Mutating a minibinder against a mycobacterial ABM domain protein

The starting design is an 84-residue minibinder that lays two helices and their connecting loop against an ABM domain-containing protein from Mycobacteriaceae. All structures and outcomes here are computed predictions, untested by experiment.

Target sequence: MRRAAVVQYHTSADSAGHNRNLIEEVLIELAARDPGGLDYQVFQFEDGTGFLHLAVFDGTADPFADCAADREFHRELEQRLATPPIISRAMLIGAYFGRNR

Starting design: MKYILTVTVDVYIGGEVVTRELELTITEKQYDVLADLRAQTEDGYPDDPFTARYIAAMVDEWLEERGLDFPFDVLSFDVEAIDN

Modelled complex:
């Protein structure tokens, strides 16, 4: 089974846009580098300030280790947070991606 | 009040692994986040990537301030508040 991490938090209203932009840079760098070993989805809640990161790994390697954008996302993260991050550890038990073409 | 982050790291130099303990002075906001993350870890061992990555970003800044840049892995951490 694949190991997963779920991270949940809220930013301040003033920081939500910047937080989203930093996350978008992480996704752009991951797509460009295509390191593999990771399924990564990030959600912004409808309230505009809630964020959920879902990372599913294919082993013990950390695809974020060489990701400069991920380092920038974590830099000064505390300045953006309105609530402390809650970390949940999980195992992937199944997935369905039934997208229309 | 002074806030201290103590981080144990493995440093990779020339194909060798050297374990070091680093002491960083941190802000109150950083302390609050790290104390909460510490409570979510077992004995300060960050077994999730988010916690380790947040600490790694702080260590990177600490190294940059000293003109250093070496690869490392975060093994463990602890935080304390010290009354001056």

The binder's first helix runs from target Glu78 and Gln79 to the strand bearing Ile87 and Arg89. Its second helix sets Phe50 among largely hydrophobic target residues and presents acidic side chains to target Arg71 and Arg75.

1. The first variant changes lysine 29 to methionine and aspartate 48 to glycine. Lys29 touches target Glu78 and hydrogen-bonds to Gln79; Asp48 touches target Ile87 and pairs with Arg89. The variant is predicted to bind far worse than the starting design. No reliable pose emerges, possibly because both polar interactions are removed.

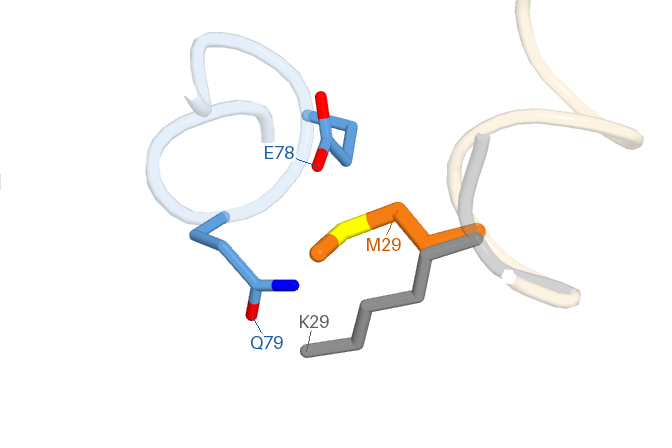
Lysine 29 to methionine, overlaid on the earlier pose near Glu78 and Gln79, with the old side chain gray, the new orange and target residues blue. Here and below, any dashes link polar atoms that lie close in one sampled model; some don't hold up in repeat predictions, and the text doesn't count them.

2. The mutations are glutamine 40 to glutamate, tyrosine 54 to isoleucine and aspartate 60 to glutamine. Gln40 hydrogen-bonds to the target backbone at Pro85 and Ile87, Tyr54 contacts target Leu77 and Glu78, and Asp60 pairs with target Arg71. Predicted affinity falls sharply. The binder cannot be placed confidently, and any of the three changes could be responsible.

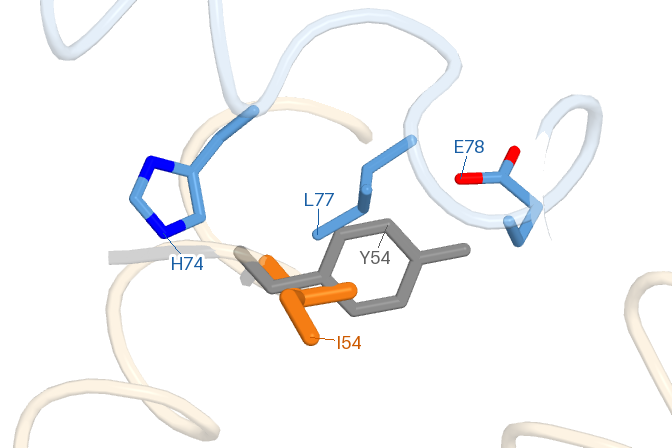
Tyrosine 54 to isoleucine, with target His74, Leu77 and Glu78.

3. Lysine 29 to leucine alters the partner of target Glu78 and Gln79, while alanine 56 to serine alters a residue grazing target Arg71. For predicted binding, the pair is strongly detrimental. Leu29 still touches Glu78 but cannot hydrogen-bond to Gln79, a plausible cost. Ser56 remains peripheral, and binder Phe50 loses target His74.

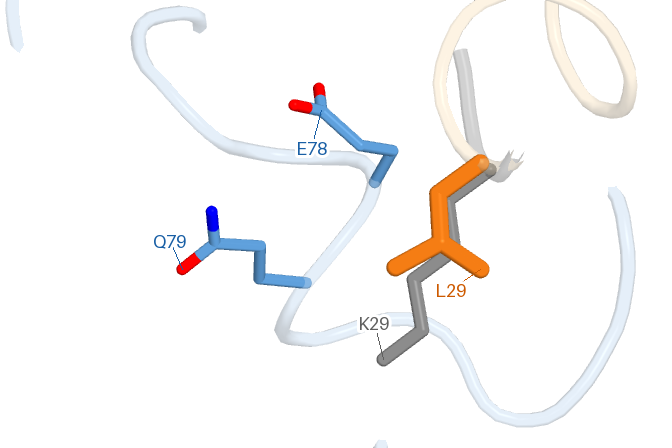
Lysine 29 to leucine, with target Glu78 and Gln79.

4. This variant combines valine 33 to isoleucine, glutamine 40 to lysine and alanine 57 to glycine. Val33 rests on target Glu78 and Leu81, Gln40 holds the target backbone, and Ala57 meets target Arg71 and His74. In the model it looks like a much weaker binder. Ile33 adds target Pro85, but Lys40 loses the backbone hydrogen bonds and Gly57 has no lasting contact. These losses probably outweigh the gain.

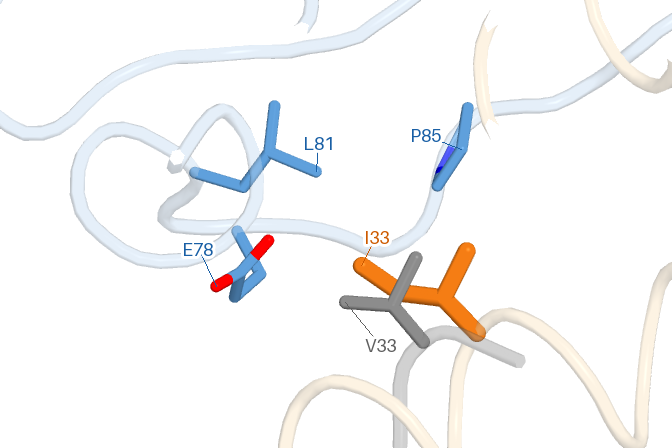
Valine 33 to isoleucine, with target Glu78, Leu81 and Pro85.

5. Next come aspartate 43 to glycine, aspartate 47 to serine and alanine 57 to valine. Asp43 has no stable target contact, Asp47 pairs with target Arg89, and Ala57 touches target Arg71 and His74. Predicted affinity improves, and this becomes the working design. Ser47 hydrogen-bonds to Arg89, and Val57 lies against target Arg71 and Arg75. Valine may better cover the arginines' hydrocarbon stems, although its contribution is not isolated.

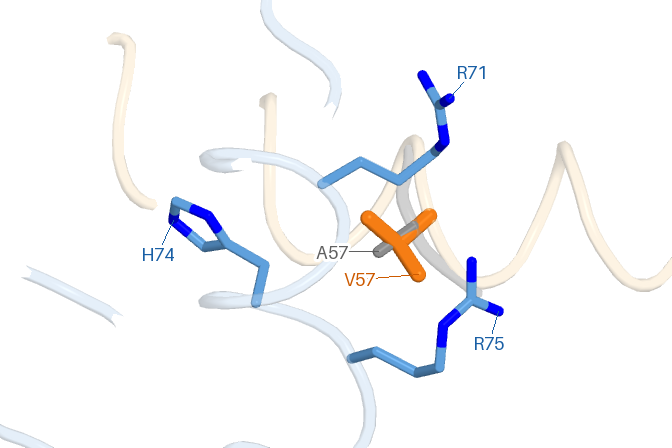
Alanine 57 to valine, with target Arg71, His74 and Arg75.

6. Leucine 37 to methionine accompanies glutamate 64 to alanine. Leu37 touches target Ile87, while Glu64 has no persistent partner in the working design. The pair is about neutral for predicted binding and is not kept. Met37 preserves the Ile87 contact, suggesting that either hydrophobic chain serves, though binder Phe50 loses its own contact there.

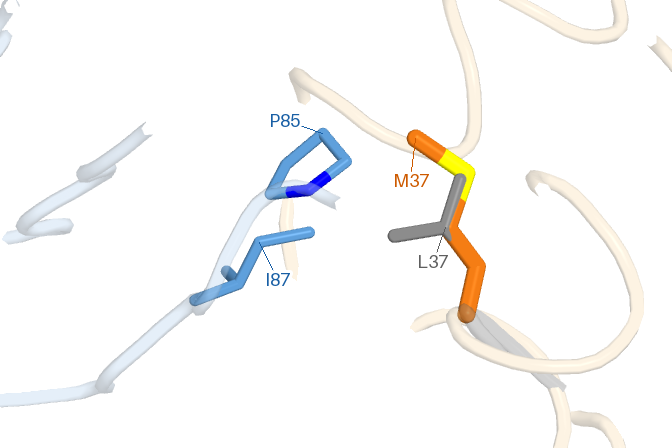
Leucine 37 to methionine, with target Pro85 and Ile87.

7. Serine 47 to aspartate and glutamate 61 to tryptophan replace the partners of target Arg89 and Arg75, respectively. The variant is expected to bind far worse than the working design. Asp47 regains its salt bridge, whereas Trp61 only leans on Arg75, and binder Arg53 loses packing against target Asp70. Removing the charge at position 61 is a plausible cause.

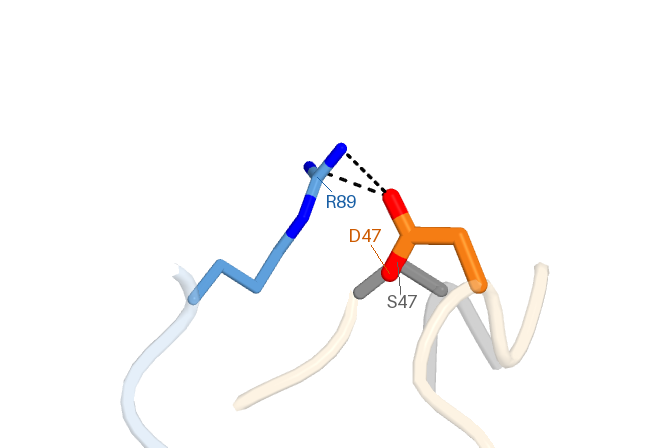
Serine 47 to aspartate, with target Arg89.

8. The mutations are valine 9 to isoleucine, lysine 29 to alanine and serine 76 to alanine. Only Lys29 steadily touches the target, at Glu78 and Gln79; the others lie in binder strands. Computed affinity worsens. Ala29 retains Glu78 but loses Gln79, again suggesting that the hydrogen bond matters, though the strand mutations could act indirectly.

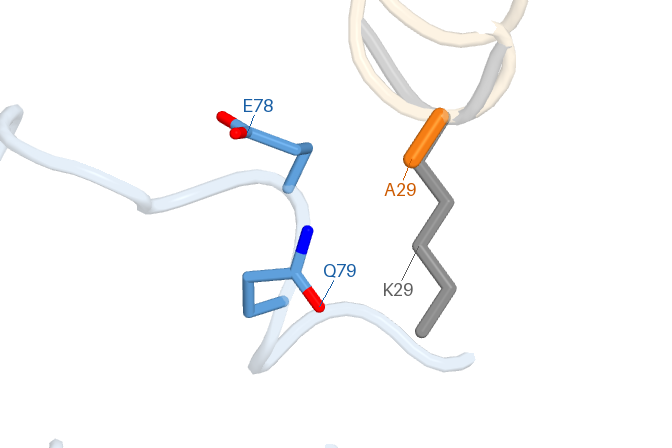
Lysine 29 to alanine, with target Glu78 and Gln79.

9. This variant changes leucine 37 to phenylalanine, arginine 53 to valine and tyrosine 54 to arginine. Leu37 meets target Ile87, Arg53 bridges target Asp62 and Asp70, and Tyr54 contacts target Leu77 and Glu78. The combination is highly detrimental to modelled binding. No dependable pose results, perhaps because valine cannot form salt bridges and arginine poorly replaces a ring beside Leu77.

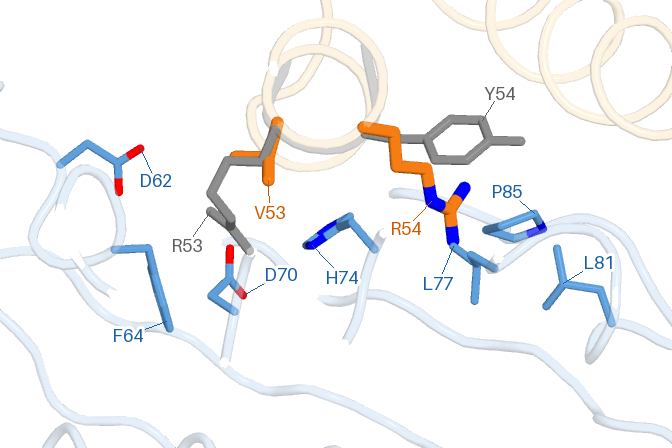
Arginine 53 to valine and tyrosine 54 to arginine, overlaid on the earlier pose near target Asp62, Asp70, His74 and Leu77.

10. Lysine 29 to histidine and tyrosine 54 to phenylalanine replace residues that hydrogen-bond to target Gln79 and Glu78, respectively. The prediction is a much poorer binder. His29 only brushes Glu78, and Phe54 lies against target His74 and Leu77 but lacks the hydroxyl. New salt bridges from binder Asp60 and Glu64 to target Arg71 apparently cannot offset the lost hydrogen bonds.

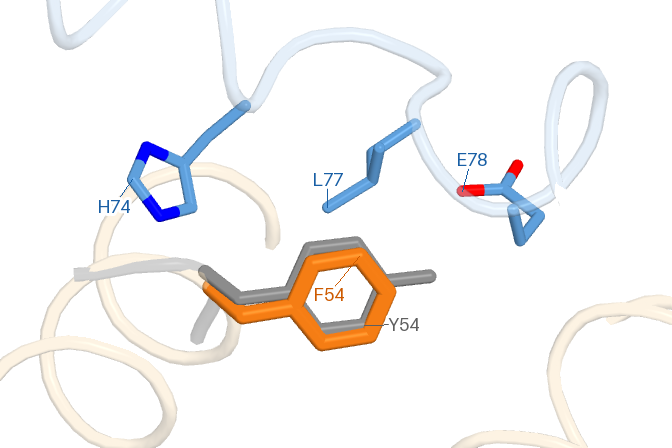
Tyrosine 54 to phenylalanine, with target His74, Leu77 and Glu78.

11. Next are glutamine 30 to asparagine, phenylalanine 50 to leucine and valine 57 to serine. Gln30 hydrogen-bonds to target Glu78, Phe50 nestles among target Val7, Phe73, Leu77, Pro85 and Ile87, and Val57 covers target Arg71 and Arg75. Predicted affinity drops steeply. The pose is uncertain, but each replacement is smaller and may fall short of its partners.

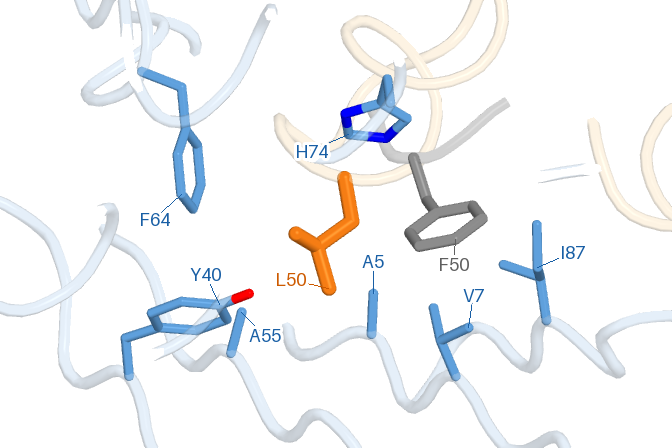
Phenylalanine 50 to leucine, with target residues including Val7, Phe64, His74 and Ile87.

12. Glutamine 40 to leucine and serine 47 to tryptophan replace hydrogen-bond partners of the target backbone and target Arg89, respectively. For predicted binding, they are very detrimental. Trp47 spreads over target Arg3, Ala5 and Arg89, while Leu40 scarcely reaches target Pro85 and Ile87. Added nonpolar contact seems a poor substitute for these hydrogen bonds.

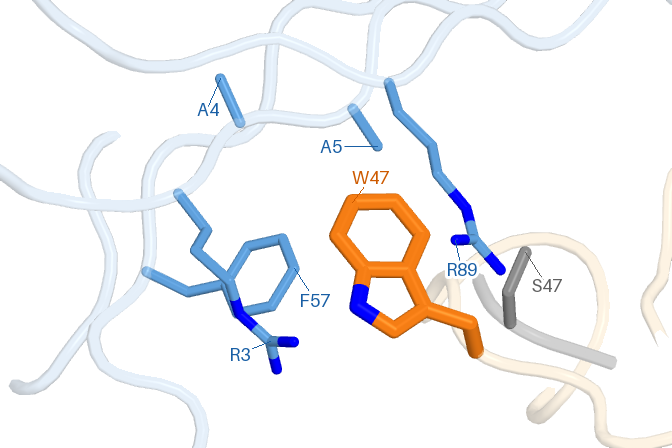
Serine 47 to tryptophan, with target residues including Arg3, Ala5 and Arg89.

13. The mutations are glutamine 40 to tryptophan, arginine 53 to asparagine and glutamate 61 to glutamine. On the target, the original residues hold the backbone, the Asp62 and Asp70 pair, and Arg75, respectively. The variant is modelled as a far weaker binder. Trp40 makes no lasting contact, Asn53 hydrogen-bonds to Asp62 and touches target His74, and Gln61 grazes Arg75. The lost salt bridges and backbone bonds probably contribute.

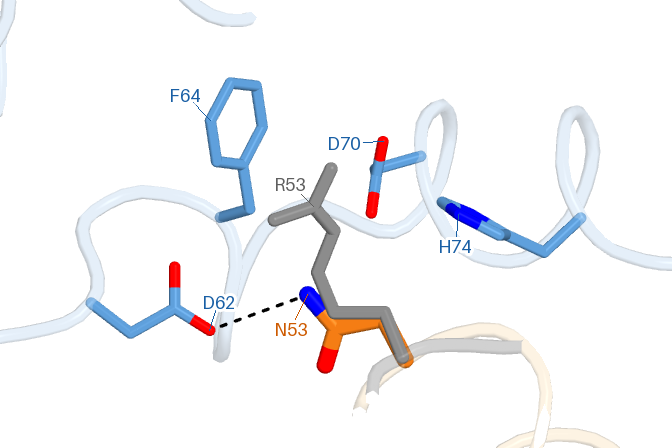
Arginine 53 to asparagine, with target Asp62, Phe64, Asp70 and His74.

14. Proline 49 to lysine, arginine 53 to lysine and tyrosine 54 to leucine all fall in the second helix. Pro49 touches target Phe57, Arg53 the target aspartates, and Tyr54 target Leu77 and Glu78. Expected affinity declines greatly. The binder adopts a different pose, with the lysines pairing with target Glu24 and Glu25, and Leu54 against target Ile28, Ala31 and Ala32. The move suggests that the helix no longer suits its original site.

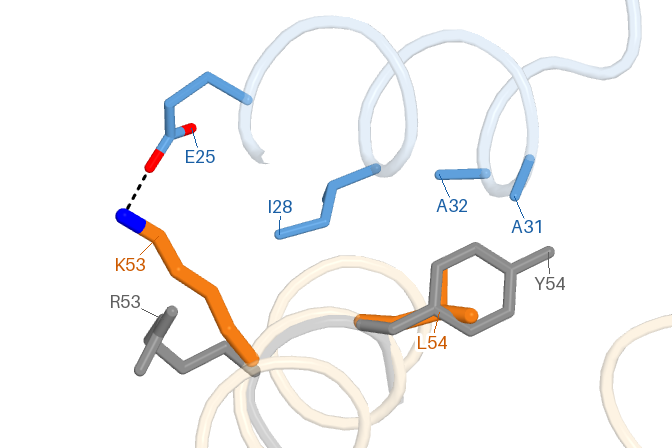
Arginine 53 to lysine and tyrosine 54 to leucine, with the old binder overlaid on the new pose near target Glu25, Ile28, Ala31 and Ala32.

15. Leucine 37 to methionine now accompanies phenylalanine 72 to leucine. Leu37 touches target Ile87, while Phe72, in a binder strand, has no regular target contact. The pair is beneficial for predicted binding and enters the working design. Met37 keeps Ile87, binder Phe50 loses it, and binder Asp60 gains a salt bridge to target Arg71. Comparison with variant 6 hints at an indirect effect of Leu72, which itself stays off the interface, but that variant also changed position 64.

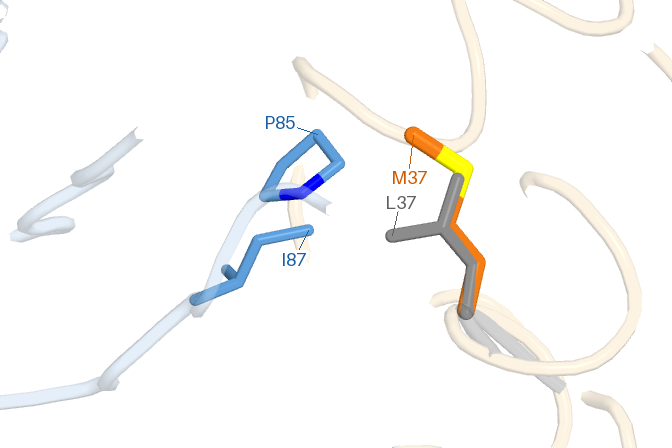
Leucine 37 to methionine, with target Pro85 and Ile87.

16. This variant changes aspartate 36 to serine, methionine 37 to glutamine and phenylalanine 50 to leucine. Asp36 touches target Pro84, Met37 target Ile87, and Phe50 the target's hydrophobic patch around Val7 and Leu77. Predicted affinity is much lower. No convincing pose forms. Reduced hydrophobic packing is a reasonable explanation, although Leu50 is never tested alone.

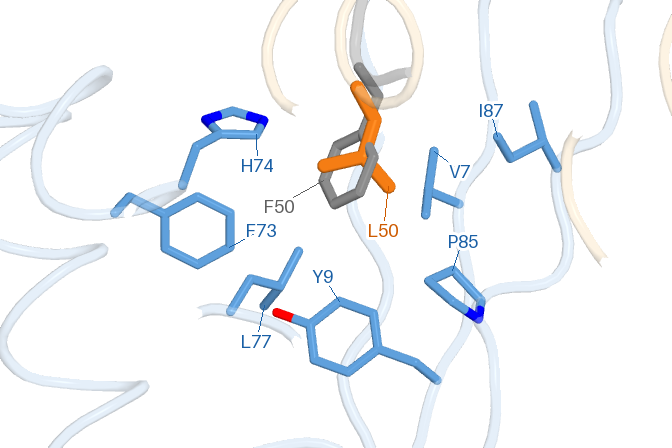
Phenylalanine 50 to leucine, with target residues including Val7, Phe73, Leu77 and Pro85.

The best design is variant 15, which has a confidently modelled interface and is predicted to bind far better than the start. It carries aspartate 43 to glycine, aspartate 47 to serine, alanine 57 to valine, leucine 37 to methionine and phenylalanine 72 to leucine.

Final design: MKYILTVTVDVYIGGEVVTRELELTITEKQYDVLADMRAQTEGGYPSDPFTARYIAVMVDEWLEERGLDFPLDVLSFDVEAIDN

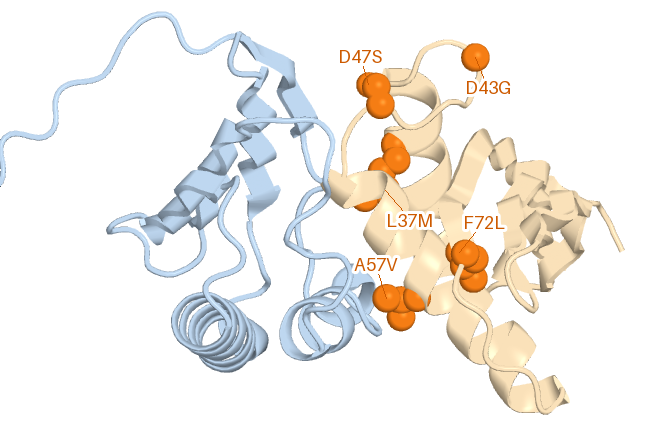
The final complex, with the target pale blue, the binder pale orange and side chains that differ from the start as orange spheres.

Because every variant combines mutations, preferences at single positions are inferences. The predictions favor a hydrophobic center, with aromatic Phe50 against target Val7, Phe73, Leu77 and Pro85, leucine or methionine at binder position 37 against target Ile87, and Val57 against target Arg71 and Arg75.

Around that center, they favor hydrogen bonds from Lys29 to target Gln79, from Gln30 and Tyr54 to target Glu78, from Gln40 to the target backbone, and from Ser47 to target Arg89. They also favor complementary charges, with Arg53 facing target Asp70, and Asp60 and Glu61 facing target Arg71 and Arg75. They disfavor shrinking binder residues 50 or 57, removing the charge at 53 or 61, and giving up the hydrogen bonds at 29, 40 and 54, even in exchange for new contacts elsewhere.